Researcher: The target is a carrier domain-containing protein, or possibly one domain of it.

Target sequence: MMTAEDLKRIMREGAGQDEGVDLDGDITDVPFTDLGYDSLALLETVSRVEREFGGPIADEIVGVAGTPGEFLRLVNLNMSGAS

Starting antibody Fv: VH: DVQLVESGGGLVQPGGSRKLSCAASGFEYGFNSMHWVRQAPEMGLEWVAYISALGRKKYYGDTVKGRFTISRDNPKNTLFLQMTSLRSEDTAMYYCARAVLDEENGIIILDYWGQGTSVTVSS VL: NIMLTQSPSSLAVSAGERVTMSCKSTQSPAHSDYNMMIPAWYQQKPGQSPKLLIYWPSTRASGVPDRFTGSGSGTDFTLTINSVQPEDLAVYYCHQITRVHTFGGGTKLEIK

Modeller: Every structure and binding outcome here comes from a prediction, and none from an experiment.

Researcher: Numbering each chain sequentially, what happens with VH L54F, VH K57R and VL Y34N together?

Modeller: The design comes out behind the start in the prediction. The VH replacements sit in CDR-H2 and the VL one in CDR-L1. Neither design settles reliably on the target, so there are no contacts to explain the difference.

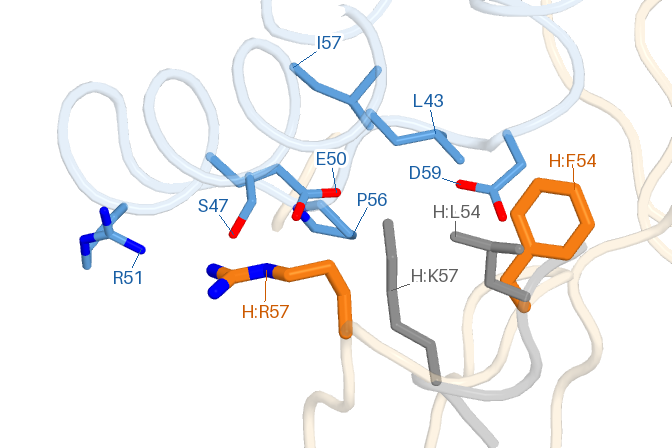
VH K57R and L54F near target L43, E50 and D59, with old side chains gray, new ones orange and target residues blue. The close-ups each come from a single predicted structure, whose polar contacts are dashed; the text follows the consensus of the predictions, so the two can differ.

Researcher: And VH L54F alone?

Modeller: Computed binding goes up, and this becomes the best design so far. The leucine version has no dependable placement, whereas VH F54 rests against target L43, D59 and V62, and its backbone hydrogen-bonds to D59. The broad aromatic ring probably covers the hydrophobic L43 and V62 more fully, helping to anchor the loop.

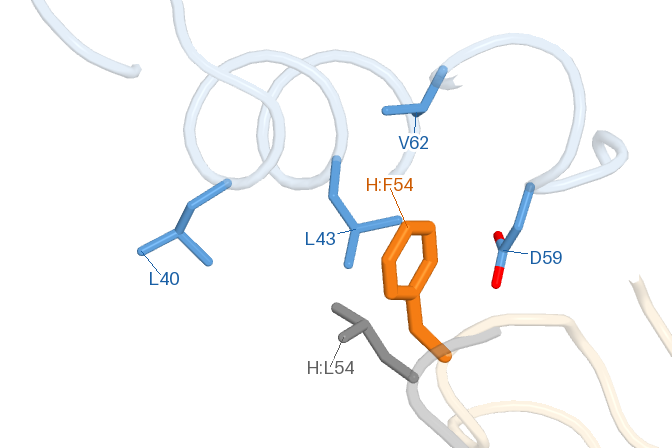
VH L54F with target L40, L43, D59 and V62.

Researcher: What about VL R99K, in CDR-L3?

Modeller: The prediction is essentially unchanged, so the arginine stays. It only grazes target S83, and the lysine makes no lasting contact. A backbone hydrogen bond appears between VH E104 and target R73, without a net benefit.

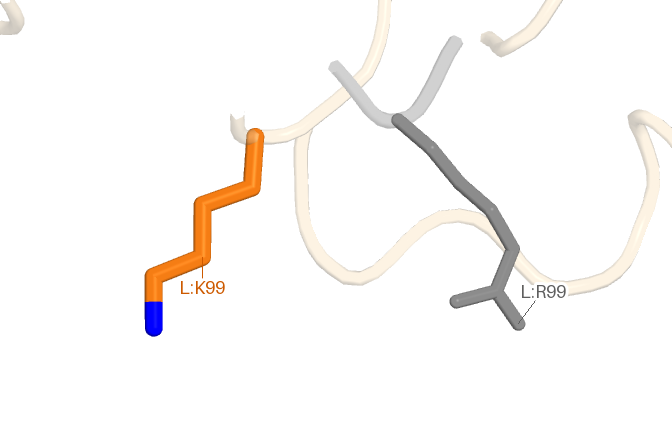
VL R99K, with the old binder overlaid on the new pose and no target residue near enough to draw.

Researcher: How do VH F31R, S33Y and E103D fare?

Modeller: They are strongly disfavored by the calculation and are dropped. In the best design so far, VH F31 of CDR-H1 lies against target G63, and VH S33 hydrogen-bonds to target E60 through backbone and side chain. VH E103 of CDR-H3 contacts target V64 and makes a backbone hydrogen bond to R73. The new design has no reliable placement. Tyrosine may be too large for the serine's spot, but any of these replacements could be responsible.

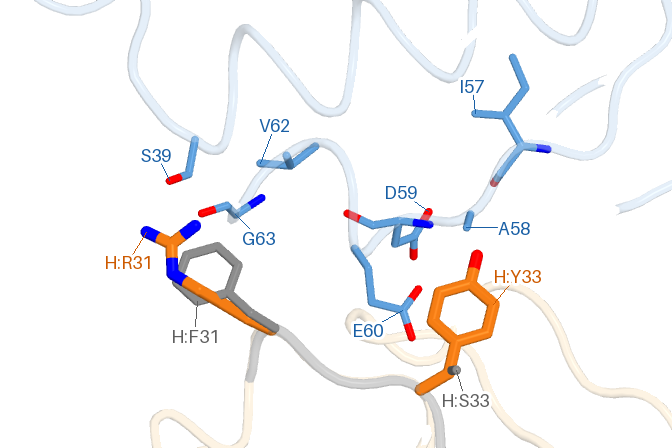
VH S33Y and F31R overlaid on the earlier pose, near target D59, E60, V62 and G63.

Researcher: Suppose we take VH S33H and S52W with VL R99S.

Modeller: The modelled interaction gets much weaker, and none is kept. VH S33 and S52 hydrogen-bond to target E60 and D59 respectively, while VL R99 is peripheral. With the replacements, the antibody again finds no clear position. Bulky rings plausibly crowd acidic residues that small hydroxyl groups can approach closely, though no replacement is isolated.

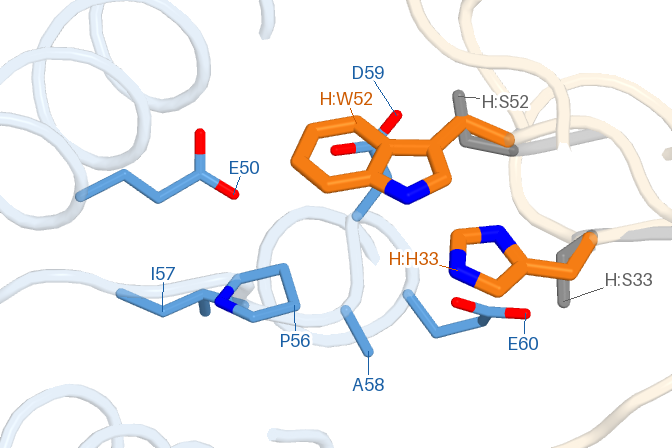
VH S52W and S33H overlaid on the earlier pose, near target A58, D59 and E60.

Researcher: What do VH E103T, VH N105R and VL H31N do?

Modeller: This design comes out ahead in the prediction, and all three carry forward. VH T103 keeps the glutamate's contact with target V64 and its backbone hydrogen bond to R73. VH 105 just brushes target L77 either way, and VL 31 stays out of steady contact. Threonine may suit the hydrophobic V64 better than a charged side chain does, but the unchanged contacts don't explain the gain.

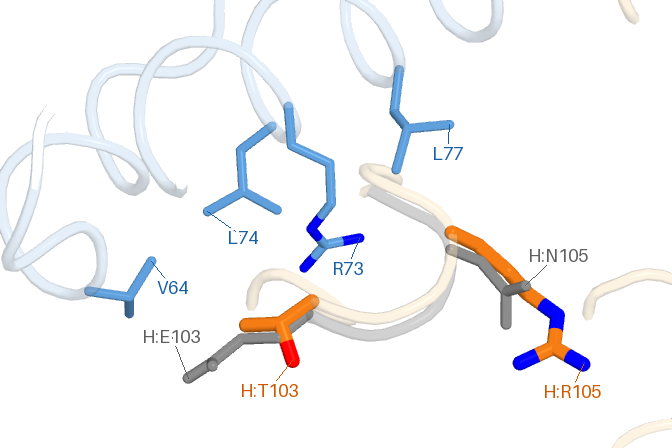
VH E103T and N105R with target V64, R73, L74 and L77.

Researcher: And VH R105L and G106F, combined with VL M36T?

Modeller: Computed binding goes down, so we leave them. VH F106 reaches target I61, L74, L77 and N78, but the glycine's backbone hydrogen bond to N78 is gone. VH L105 loses the faint touch on target L77, and VL T36 loses the methionine's contact with target G81.

The antibody also shifts. VH S52 gains packing against target D59 and VH T103 against L74, while VH L101 leaves I61 and L74, and VH I108 leaves A58. The new ring seems to displace existing hydrophobic contacts, although the other replacements may contribute.

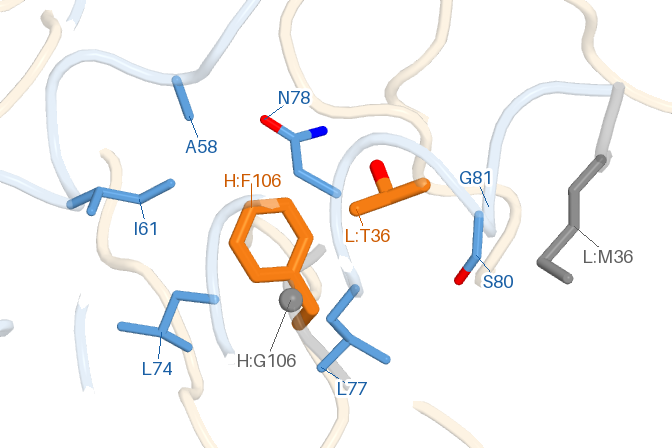
VH G106F and VL M36T with target I61, L74, L77, N78 and G81.

Researcher: Where do VH K57R, VH I108V and VL P39L leave us?

Modeller: The calculation favors them, giving a new best design so far. VH R57 keeps the lysine's salt bridge to target E50 and trades a hydrogen bond with the I57 backbone for packing against P56. The smaller VH V108 retains target E60 but gives up A58, and VL 39 has no stable contact in either form. Elsewhere, VH F31 gains target V62 and VH A53 gains D59. Arginine's flat, charged end may suit a site with both an acid and a proline, but the credit belongs to the set.

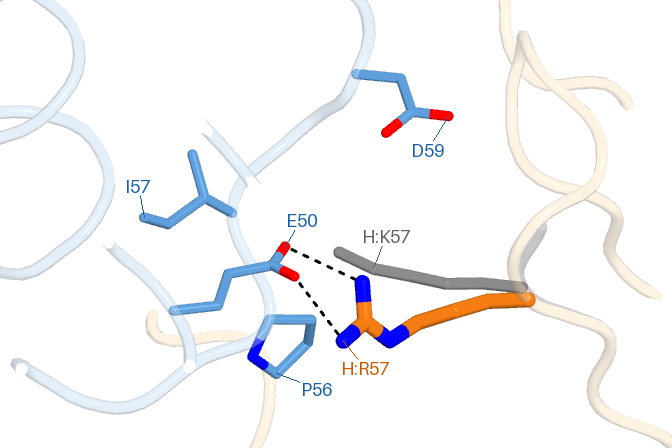
VH K57R with target E50, P56, I57 and D59.

Researcher: What if that position changes again, with VH R57S?

Modeller: The modelled interaction gets weaker, so arginine remains. Serine loses both the salt bridge to target E50 and the contact with P56, and VH T103 comes away from target V64. This single replacement suggests that the position needs reach and positive charge, which lysine and arginine both supply.

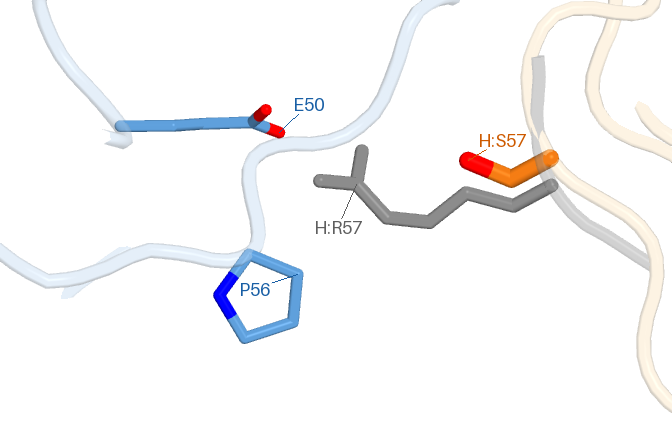
VH R57S with target E50 and P56.

Researcher: Does VL I38L, in CDR-L1, matter?

Modeller: Computed binding stays about level, and it isn't adopted. The isoleucine has no persistent target contact, and the leucine only skims target G81. Exchanging similar side chains at the rim apparently changes little.

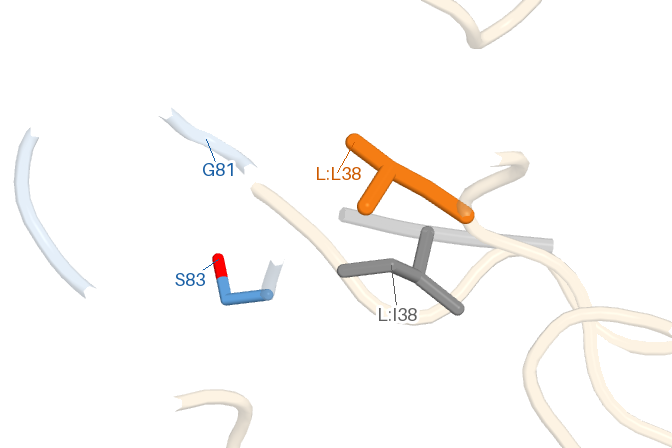
VL I38L with target G81 and S83.

Researcher: How about VH F31T, R57H and L101Y?

Modeller: That design falls far behind in the prediction and is set aside. Beforehand, VH F31 covers target V62 and G63, VH R57 engages E50 and P56, and VH L101 nestles against E60, I61 and L74. Afterwards there is no trustworthy arrangement. Threonine offers less hydrophobic surface, histidine is shorter and mostly neutral, and tyrosine may overfill the leucine's space. Their effects can't be separated.

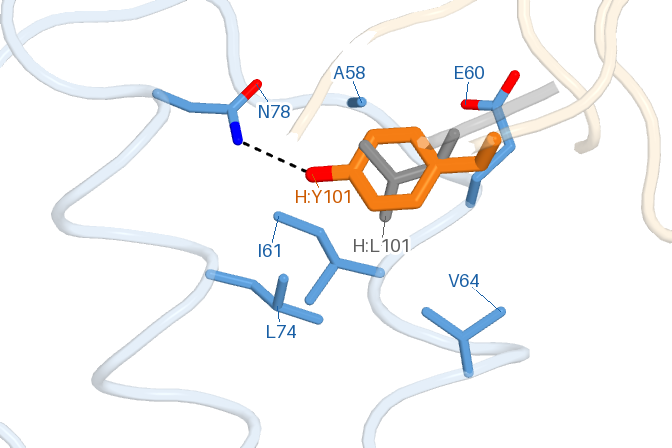
VH L101Y with target E60, I61, V64 and L74.

Researcher: Take VH A99G with VL Y34N and R99I.

Modeller: The set is computed to be favorable and joins the best design so far. VH 99, in CDR-H3, is at the edge of target E60 as either alanine or glycine. VL Y34 lies against target P56 and VL R99 grazes it, yet neither replacement holds a target contact. VL M36 picks up target G81. These contacts don't readily explain the improvement, though glycine may leave the loop more room.

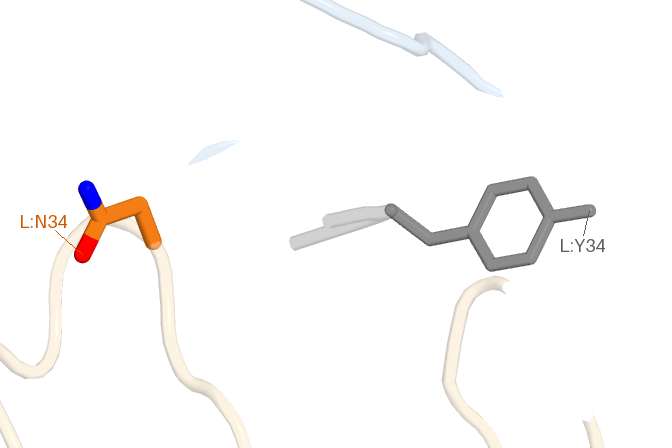
VL Y34N, with the old binder overlaid on the new pose and no target residue near enough to draw.

Researcher: What comes of VH S33Y, F54Y and T103I?

Modeller: Computed binding drops sharply, and they are discarded. They alter the hydrogen bonding of VH S33 to target E60, the VH F54 ring against L43 and V62, and VH T103, which meets V64, L74 and R73. No dependable placement remains. Every design with a ring at VH 33 loses its placement, which points to crowding, but each includes other replacements. Here the added hydroxyl at VH 54 or the larger isoleucine could also interfere.

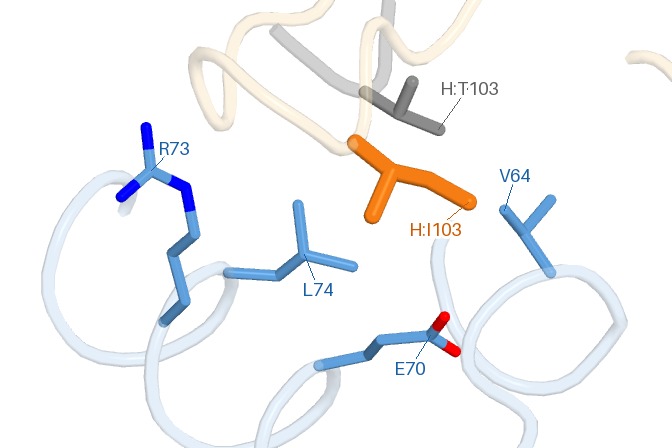
VH T103I with target V64, E70, R73 and L74.

Researcher: And VH G99I by itself?

Modeller: It is computed to be highly unfavorable, so glycine stays. Isoleucine still makes only marginal contact with target E60, while VH V108 loses its hold on that residue. Since alanine and glycine are both accommodated, a bulky branched side chain probably disturbs the shape of CDR-H3.

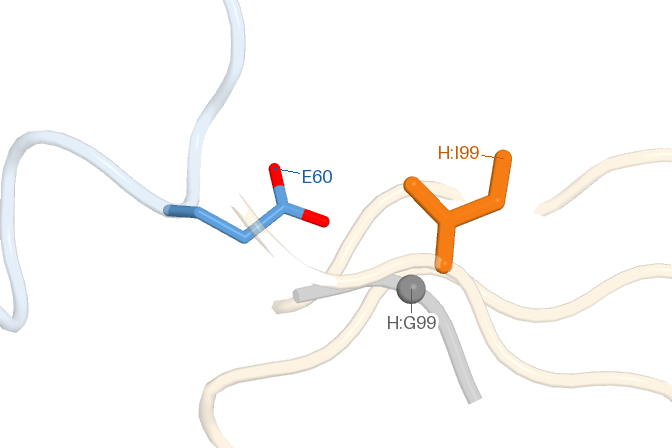
VH G99I with target E60.

Researcher: What about VH G55E with VL P29L and I97Q?

Modeller: The modelled interaction gets stronger, and these are kept. VH 55, in CDR-H2, only brushes target D59 before and after. VL 29 in CDR-L1 and VL 97 in CDR-L3 have no steady target contact in either form. The contacts leave the gain unexplained.

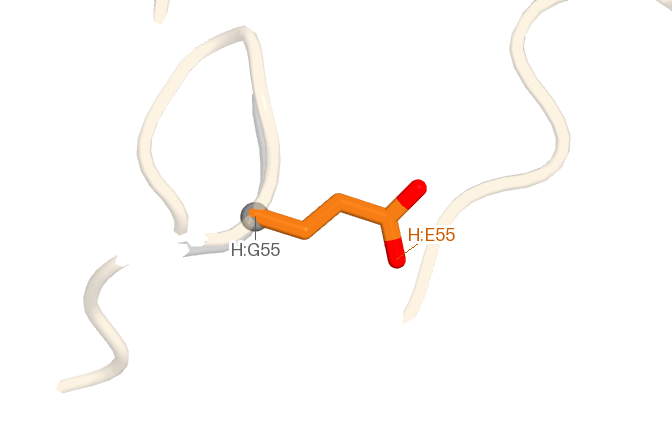
VH G55E, with no target residue near enough to draw.

Researcher: Which design is best overall?

Modeller: That last one, which is far ahead of the start in the prediction and has a confidently modelled interface.

Final sequence: VH: DVQLVESGGGLVQPGGSRKLSCAASGFEYGFNSMHWVRQAPEMGLEWVAYISAFERRKYYGDTVKGRFTISRDNPKNTLFLQMTSLRSEDTAMYYCARGVLDTERGIVILDYWGQGTSVTVSS VL: NIMLTQSPSSLAVSAGERVTMSCKSTQSLANSDNNMMILAWYQQKPGQSPKLLIYWPSTRASGVPDRFTGSGSGTDFTLTINSVQPEDLAVYYCHQQTIVHTFGGGTKLEIK

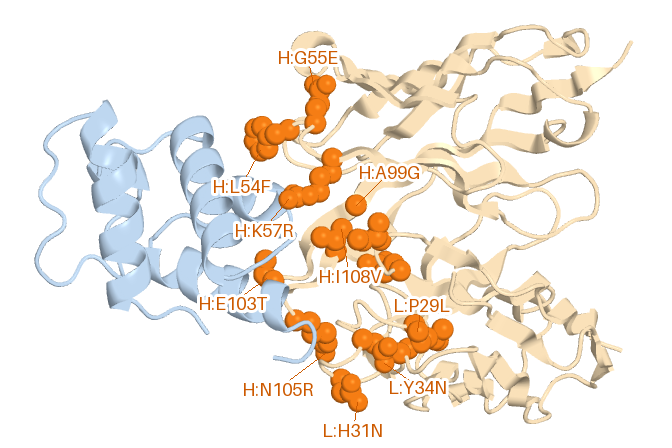
The final complex, with the target pale blue, the binder pale orange and side chains that differ from the start as orange spheres.

Researcher: So what does this target want from a binder?

Modeller: The predictions favor a VH-led interface around the helical stretch from target D59 to V64. For hydrophobic cover, they favor phenylalanine at VH 54 against target L43 and V62, and at VH 31 against S39, V62 and G63. Of the two, only VH 54 is supported by an isolated replacement.

The target's acids pair with small polar and long basic side chains. VH S33 hydrogen-bonds to E60, while VH S52 and the backbones of VH A53 and F54 bond to D59. VH R56 forms salt bridges to E50 and D59, and VH R57 also reaches E50.

In CDR-H3, modest side chains are favored: VH L101 against target I61 and L74, VH T103 against V64 and L74, and VH V108 against E60. The backbones of VH T103 and G106 hydrogen-bond to target R73 and N78.

The clearest things to avoid in the predictions are bulk at VH 99 and a short, uncharged residue at VH 57. Rings at VH 33, 52, 101 and 106 also look unfavorable, though that evidence comes only from combined replacements.